Design review of a minibinder against a pentapeptide repeat protein

The target was a pentapeptide repeat-containing protein from Actinomycetes.

Target sequence: MEAYDSELSQVQIEGSKLGWVNLRSSRLTDVSFIGCRFEELDLSDCTLLRVSFENCTTQSLALEQSRSQHLDLRGLNFTSIQGLGGLKGARVSEQQGLELLDVFAQHFGVEITN

Starting binder sequence: DDDESELRIILFSGDERAVVVLVISNDGYQVELESDNDSRRQEVPLSSRVEVSVERADGSTLTVIVEVDADGRAELEIRTPNNFGRIDFS

Folding the sequences together gives this model.
């Protein structure tokens, strides 16, 4: 699904099963995703205001150069992420934070050993 | 065989919600529109363009346009005074 240069306002996307979702360069305001399954979710170069997820999964999440306020990722289970700078201002759970440690370490060149 | 994809979009206008469902399968597309006052369901064949509308409780019209090419790629456009989106499927 390609929806780049879009503007979505006050919508809920519920129970969707989607493969590739391209929202590049879009503006999302008051958007929630509930019970959605993605293979790839591309939110790169987006402006995100009050965007949330509940019971969603994706294999890949892209946030390259996105800007957000009140982005809540706690309900999105993602396997990989691109564009770690896009996490600025996002909310994640404690468990997600722990899972992201390896990603942050690799990004900064920090080796984690026991 | 579970090759179906479903995009379900909820549109709010005050206390009213309207629902747009696009079902995507190997056999083509189906669009469903539902408001408090009205509902529509429409099949969308390959190489076709379909426009479907329902009236909302506030008197406005929700219009959805689905265009599907010969390769099964689709574009979904939603038109309403208060909510909108243009979404392409590939």
């Amino acid at each position: 699904m390609e929806a780049y240069d879009s503007e979505l306002s006050q919508v809920q996307i519920e129970g969707s099963k989607l493969g590739w979702v391209n929202l590049r360069s879009s503006r999302l305001t008051d958007v929630s995703f509930i019970g959605c399954r993605f293979e790839e979710l591309d939110l790169s170069d987006c402006t995100l205001l009050r965007v949330s997820f509940e019971n969603c999964t994706t294999q890949s999440l892209a946030l390259e150069q996105s800007r957000s306020q009140h982005l809540d990722l706690r309900g999105l289970n993602f396997t990989s992420i691109q564009g770690l700078g896009g996490l600025k201002g996002a909310r994640v759970s404690e468990q997600q934070g722990l899972e992201l440690l390896d990603v942050f370490a690799q990004h900064f060149g920090v080796e984690i050993t026991n | 065989d579970d090759d179906e994809s479903e995009l379900r979009i909820i549109l709010f206008s005050g206390d009213e919600r309207a629902v747009v469902v696009l079902v995507i399968s190997n056999d083509g597309y189906q669009v469903e529109l539902e408001s408090d006052n009205d509902s529509r369901r429409q099949e969308v064949p390959l190489s076709s363009r379909v426009e479907v509308s329902v009236e909302r409780a506030d008197g406005s019209t929700l219009t959805v346009i689905v265009e599907v090419d010969a390769d099964g790629r689709a574009e979904l456009e939603i038109r309403t005074p208060n909510n909108f989106g243009r979404i392409d499927f590939s």

All structures and binding effects described here came from computation, not experiment.

Round 1 tried L11A+F89Q. In the starting binder, L11 on strand 1 rested against target V11, and F89 on strand 8 against target M1. The pair was predicted to be deleterious, and the starting design remained the incumbent. The variant could not be placed reliably on the target. Both swaps removed hydrophobic bulk, a plausible cause, though neither could be blamed alone.

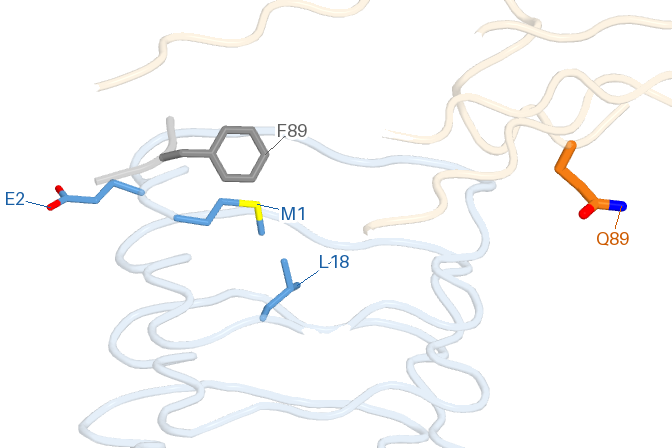
F89Q near target M1, E2 and L18, with the variant overlaid on the earlier pose, the old side chain gray, the new one orange and target residues blue. These views use one predicted model apiece and draw its polar contacts as dashes; the text goes by what most predictions agree on, which may be fewer bonds.

Round 2 made F84R on strand 8, where the phenylalanine lay against target E7. This was predicted to be strongly beneficial, and the variant became the incumbent. R84 formed a backbone-to-backbone hydrogen bond with target E7, and binder I9 gained packing against target I13. No salt bridge to the glutamate appeared, so the likelier explanation was that a flexible polar side chain suited this acidic spot better than a ring and let the backbones pair.

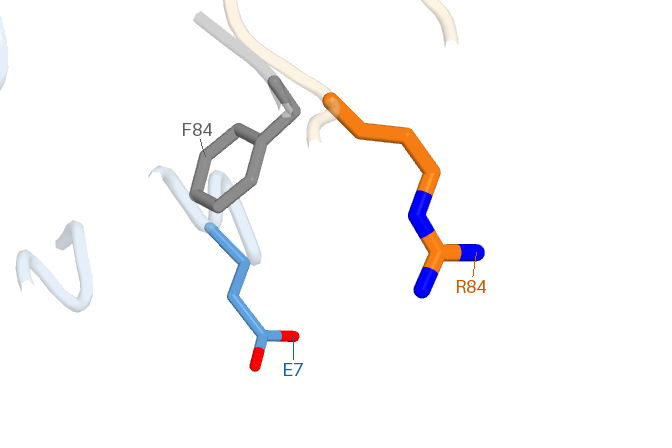
F84R beside target E7, with the earlier binder overlaid on the variant's pose.

In round 3, S5G removed a strand 1 side chain that only grazed target K17. The predicted effect was neutral, and the incumbent kept its serine. G5 made a similarly faint contact with target S16, suggesting that little depended on this side chain at that stage.

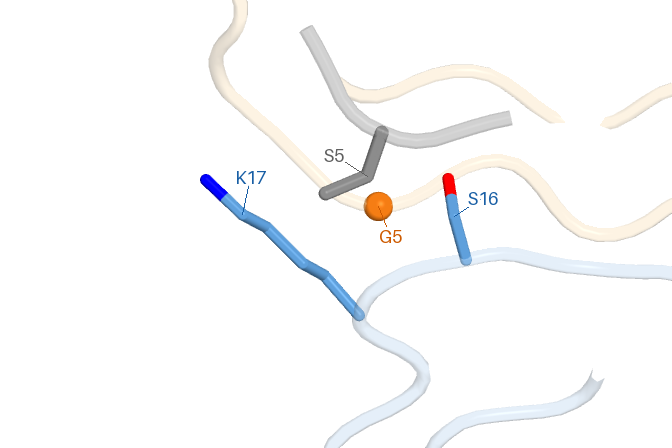
S5G with target S16 and K17.

Round 4 combined R8I+L11S on strand 1. Binder R8 had held target E14 through a backbone hydrogen bond, packing and a salt bridge, while L11 touched target V11. The combination was predicted to be strongly deleterious and was dropped. I8 lay against target I13 and L18, and the strand pairing slipped by one residue: target E14 now bonded to binder I9, and target Q12 to binder S11 instead of I10. Binder L7 and I9 lost their hydrophobic contacts. Side chains alternate sides along a strand, so rearranging its polar and nonpolar residues may have encouraged a poorer register.

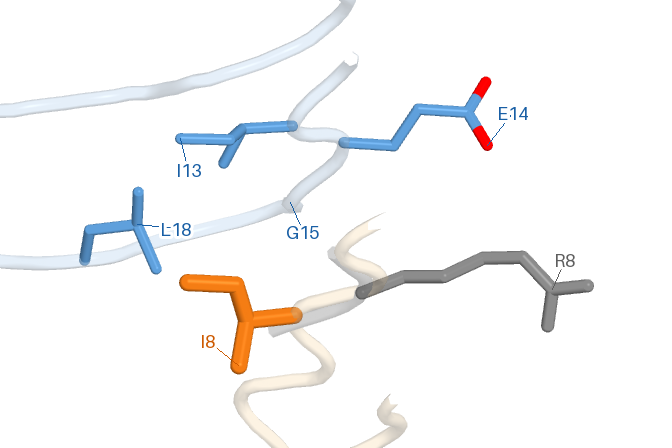
R8I among target I13, E14, G15 and L18.

Round 5 tested I9N, replacing the strand 1 isoleucine that leaned on target I13. A strongly deleterious effect was predicted, so I9 stayed. No dependable bound arrangement emerged. Asparagine is close to isoleucine in size but is polar and less suited to strands, so it may have disturbed the hydrophobic contact, the binder's own strand, or both.

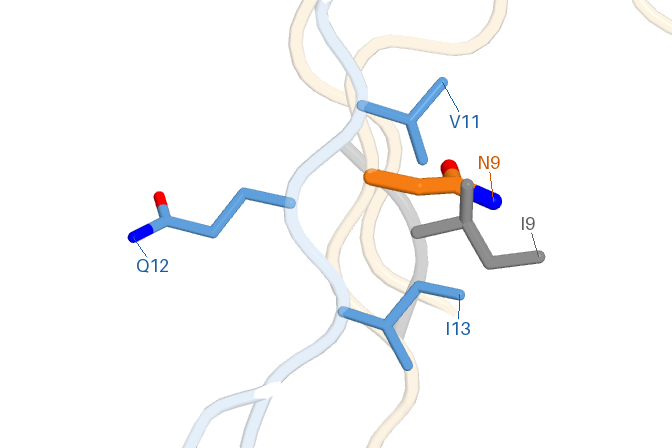
I9N near target V11, Q12 and I13.

Round 6 made R8G alone, at the arginine that paired, packed and formed a salt bridge with target E14. The swap was predicted to be strongly deleterious and was not kept. G8 retained the backbone hydrogen bond but neither side-chain interaction. Backbone pairing was apparently insufficient here, and glycine's flexibility may also have loosened the strand.

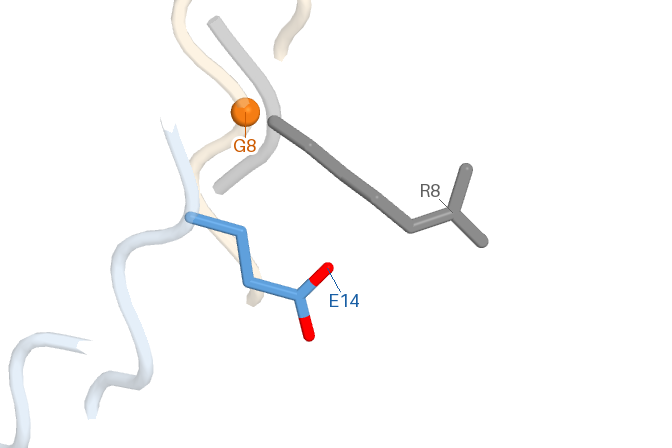
R8G opposite target E14.

Round 7 introduced L11T+R84G, at the binder residues that touched target V11 and paired with target E7, respectively. Together they were predicted to be deleterious, leaving the incumbent in place. The binder shifted: T11 scarcely reached target V11, G84 paired with target S9, and binder R86 took over the bond to target E7. Binder F12 lost its hold on target Q10, although binder R17 gained a salt bridge to target E14. The altered register probably fitted less well, but the swaps' separate roles were unresolved.

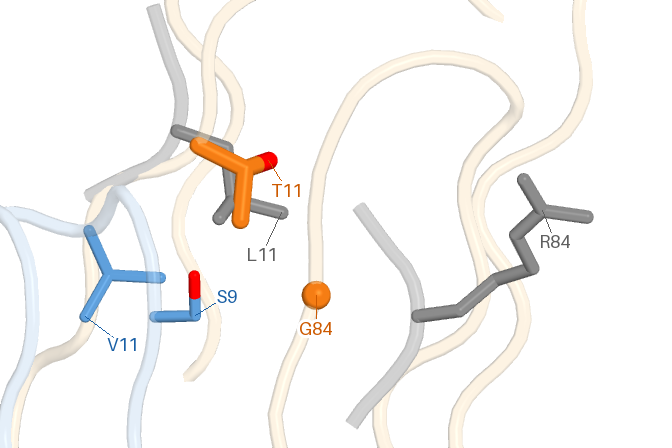
L11T+R84G with target S9 and V11, the earlier binder overlaid on the variant's pose.

In round 8, D88E lengthened a strand 8 aspartate that only brushed target W20 and V21. Predicted to be beneficial, it joined F84R in the incumbent. E88 paired with the backbone of target N22, made a further hydrogen bond to that residue and packed against it, while binder R73 gained contact with target W20. With the charge unchanged, the extra methylene probably supplied useful reach. Glutamate also tends to fit strands better than aspartate.

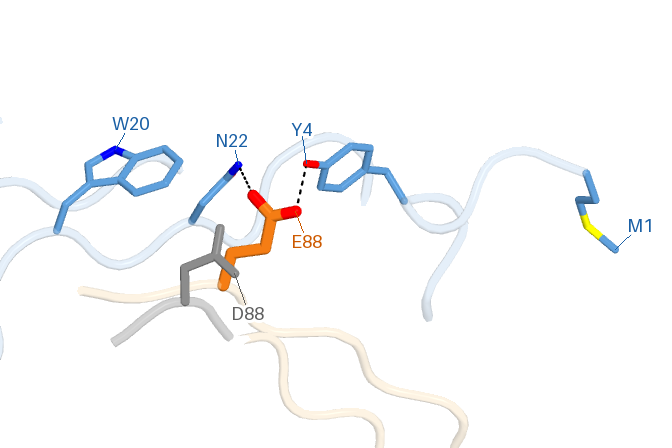
D88E with target M1, Y4, W20 and N22.

Round 9 changed the end of strand 8 with F89L+S90N. By then F89 sat against target V21, and S90 made backbone hydrogen bonds with target G19 and W20. The pair was predicted to be beneficial, and both swaps were carried forward. L89 still touched target V21, while N90 kept the bond to target W20 and also packed against it. Contacts of binder I9 with target I13 and binder R73 with target W20 disappeared. A closer fit at the strand's tip may have outweighed those losses, though neither swap could be credited separately.

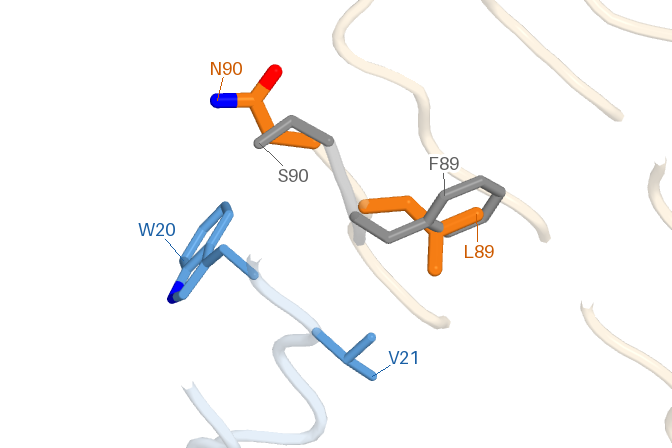
F89L+S90N beside target W20 and V21.

Round 10 tried D2Y+F12N. Binder D2, in a loop, lightly touched target K17, whereas F12 on strand 1 paired with target Q10 and lay across target Q10 and Q12. The variant was predicted to be strongly deleterious and was set aside. Y2 found no lasting contact. N12 kept the pairing and added a hydrogen bond to the backbone of target Q10, but the ring's packing was gone. Despite some new contacts elsewhere, binder R8 lost its salt bridge and binder S5 its packing against target K17. Uncovering the glutamines was a plausible cause, although D2Y could have contributed.

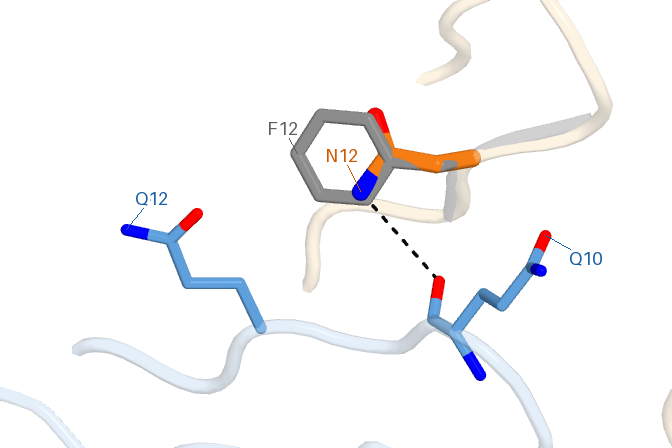
F12N with target Q10 and Q12.

Round 11 made E88H, replacing the glutamate that hydrogen-bonded and packed with target N22. The prediction was strongly deleterious, and E88 was retained. H88 lay against target E2 instead, and binder N83 lost contact with target L8. Like the shorter aspartate, the stiffer histidine seemed unable to meet target N22 as glutamate did.

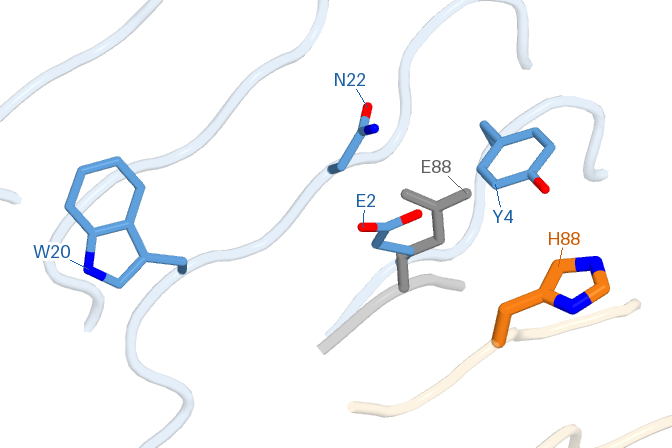
E88H with target E2, Y4, W20 and N22.

Round 12 paired L7Y+I24P. Binder L7 on strand 1 packed against target L18, which I24 on strand 2 only just reached. These swaps were predicted to be strongly deleterious, and neither was adopted. Y7 still met target L18, but P24 had no stable target contact, and binder S5 and E6 lost their bonds to target K17 and S16, respectively. Proline lacks a backbone hydrogen bond donor and may have distorted the binder's sheet, or the larger tyrosine may have displaced the start of strand 1.

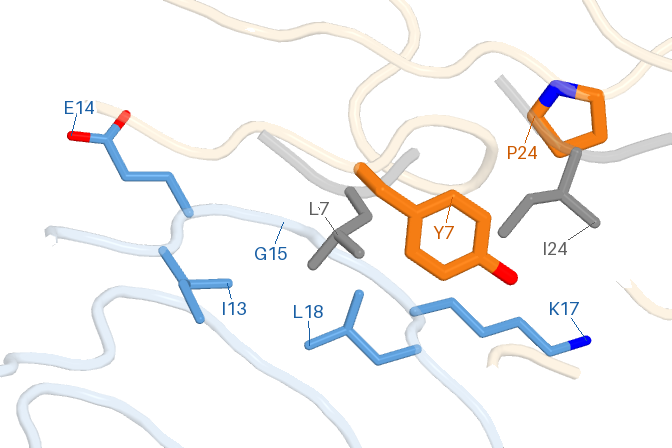
L7Y+I24P near target I13, E14, G15, K17 and L18.

In round 13, N83H replaced a strand 8 asparagine that touched target L8 and hydrogen-bonded to the backbone of target S9. It was predicted to be strongly deleterious, so the incumbent stood. H83 merely rested against target S9. Binder R86 lost its bond to target S6 and binder R8 its salt bridge, although binder I9 regained target I13. The compact amide probably offered a bonding geometry that the ring could not reproduce.

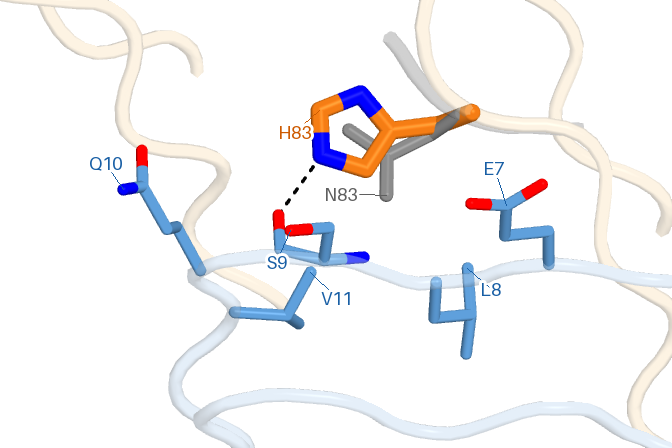
N83H with target E7, L8, S9, Q10 and V11.

Round 14 tested D1Q+R84Q. Binder D1, in a loop, had no consistent target partner, and R84 paired with the backbone of target E7. The change was predicted to be neutral and was not carried forward. Q1 remained free of the target, and Q84 preserved the pairing. Unless the swaps offset each other, position 84 did not need a positive charge.

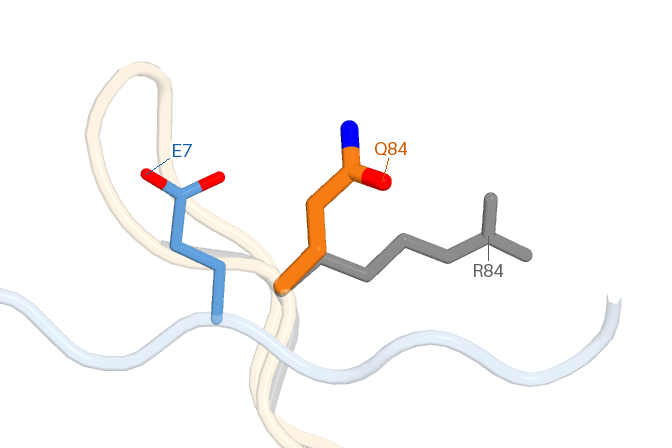
R84Q beside target E7.

Round 15 made R8Y, at the arginine whose backbone and side chain both engaged target E14. The predicted result was neutral, and R8 stayed. Y8 gave up the salt bridge but kept the backbone bond and packing, and binder I10 also came against target E14. Set beside glycine's result, this suggested that covering the glutamate with a large side chain mattered more than matching its charge.

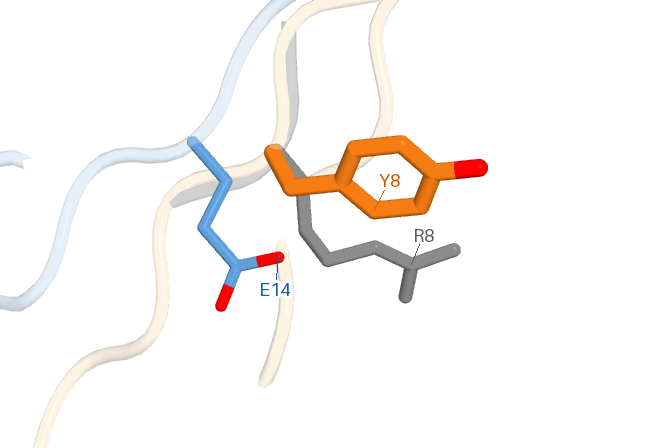
R8Y opposite target E14.

Round 16 tried R84Y, where the arginine's backbone bonded to target E7. This swap was predicted to be strongly deleterious and was discarded. Y84 leaned on target E7 but paired with target S9, and the binder moved, losing the bonds from its S5 and E6 to target K17 and S16. Binder positions 83 and 89 returned to target Q10 and M1, their partners in the starting design. Tyrosine and phenylalanine at position 84 thus seemed to promote a similar, less favorable placement.

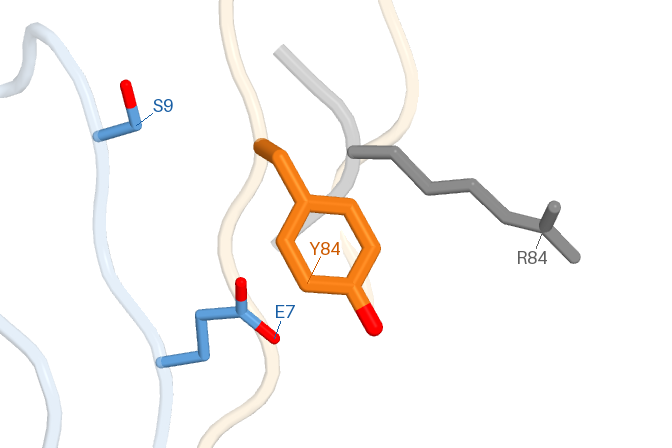
R84Y with target E7 and S9, the earlier binder overlaid on the variant's pose.

Round 17 made D1N, at a loop residue with no persistent target contact. It was predicted to be neutral, and the incumbent was unchanged. N1 also stayed clear of the target, which probably explained why removing the charge mattered so little.

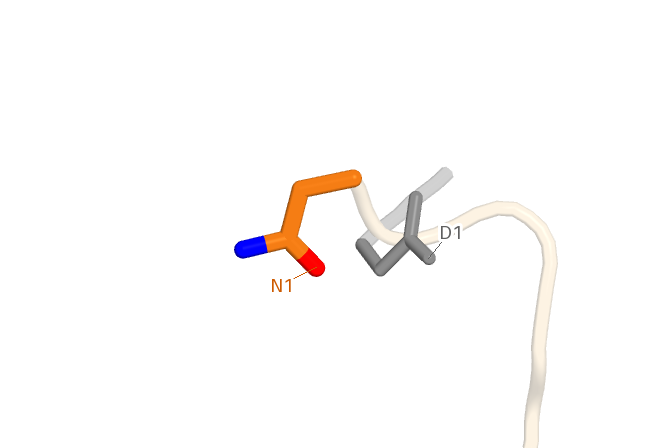
D1N, with the earlier binder overlaid on the variant's pose and no target residue near enough to draw.

The best design overall was the incumbent from round 9, carrying F84R+D88E+F89L+S90N. Together these swaps were predicted to be strongly beneficial relative to the start, and the interface was modelled with confidence.

Final binder sequence: DDDESELRIILFSGDERAVVVLVISNDGYQVELESDNDSRRQEVPLSSRVEVSVERADGSTLTVIVEVDADGRAELEIRTPNNRGRIELN

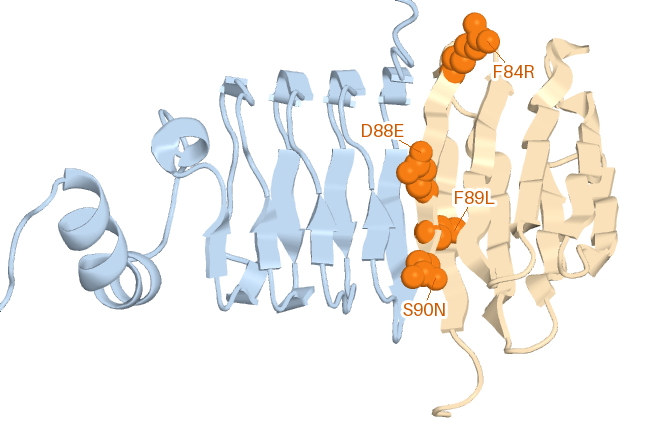
The whole final complex, with the target pale blue, the binder pale orange and side chains that differ from the start as orange spheres.

The predictions favored a binder that paired two strands with the target's backbone in a particular register. On strand 1, binder E6, R8, I10 and F12 bonded to target S16, E14, Q12 and Q10, respectively, while binder L7 and L11 covered target L18 and V11. Position 8 did best with a large side chain lying on the glutamate, either arginine or tyrosine. Position 9 preferred hydrophobic isoleucine to asparagine, perhaps for the binder's own fold, since its target contact was absent from the final design. Keeping L7, L11 and the F12 ring was also favored, though that evidence came only from paired swaps.

On strand 8, the predictions favored asparagine at 83 to bond with target S9, a flexible polar residue such as arginine or glutamine at 84 to pair with target E7, and glutamate at 88 to reach target N22. Binder L89 and N90, introduced together, suited target V21 and W20, while binder R86 and I87 met target S6 and L23 but were never varied. Binder positions 1 and 5 tolerated the swaps tried. The predictions argued against aromatic rings at 84, histidine at 83 or 88, glycine at 8 and, less certainly, small residues at 11 or proline in strand 2.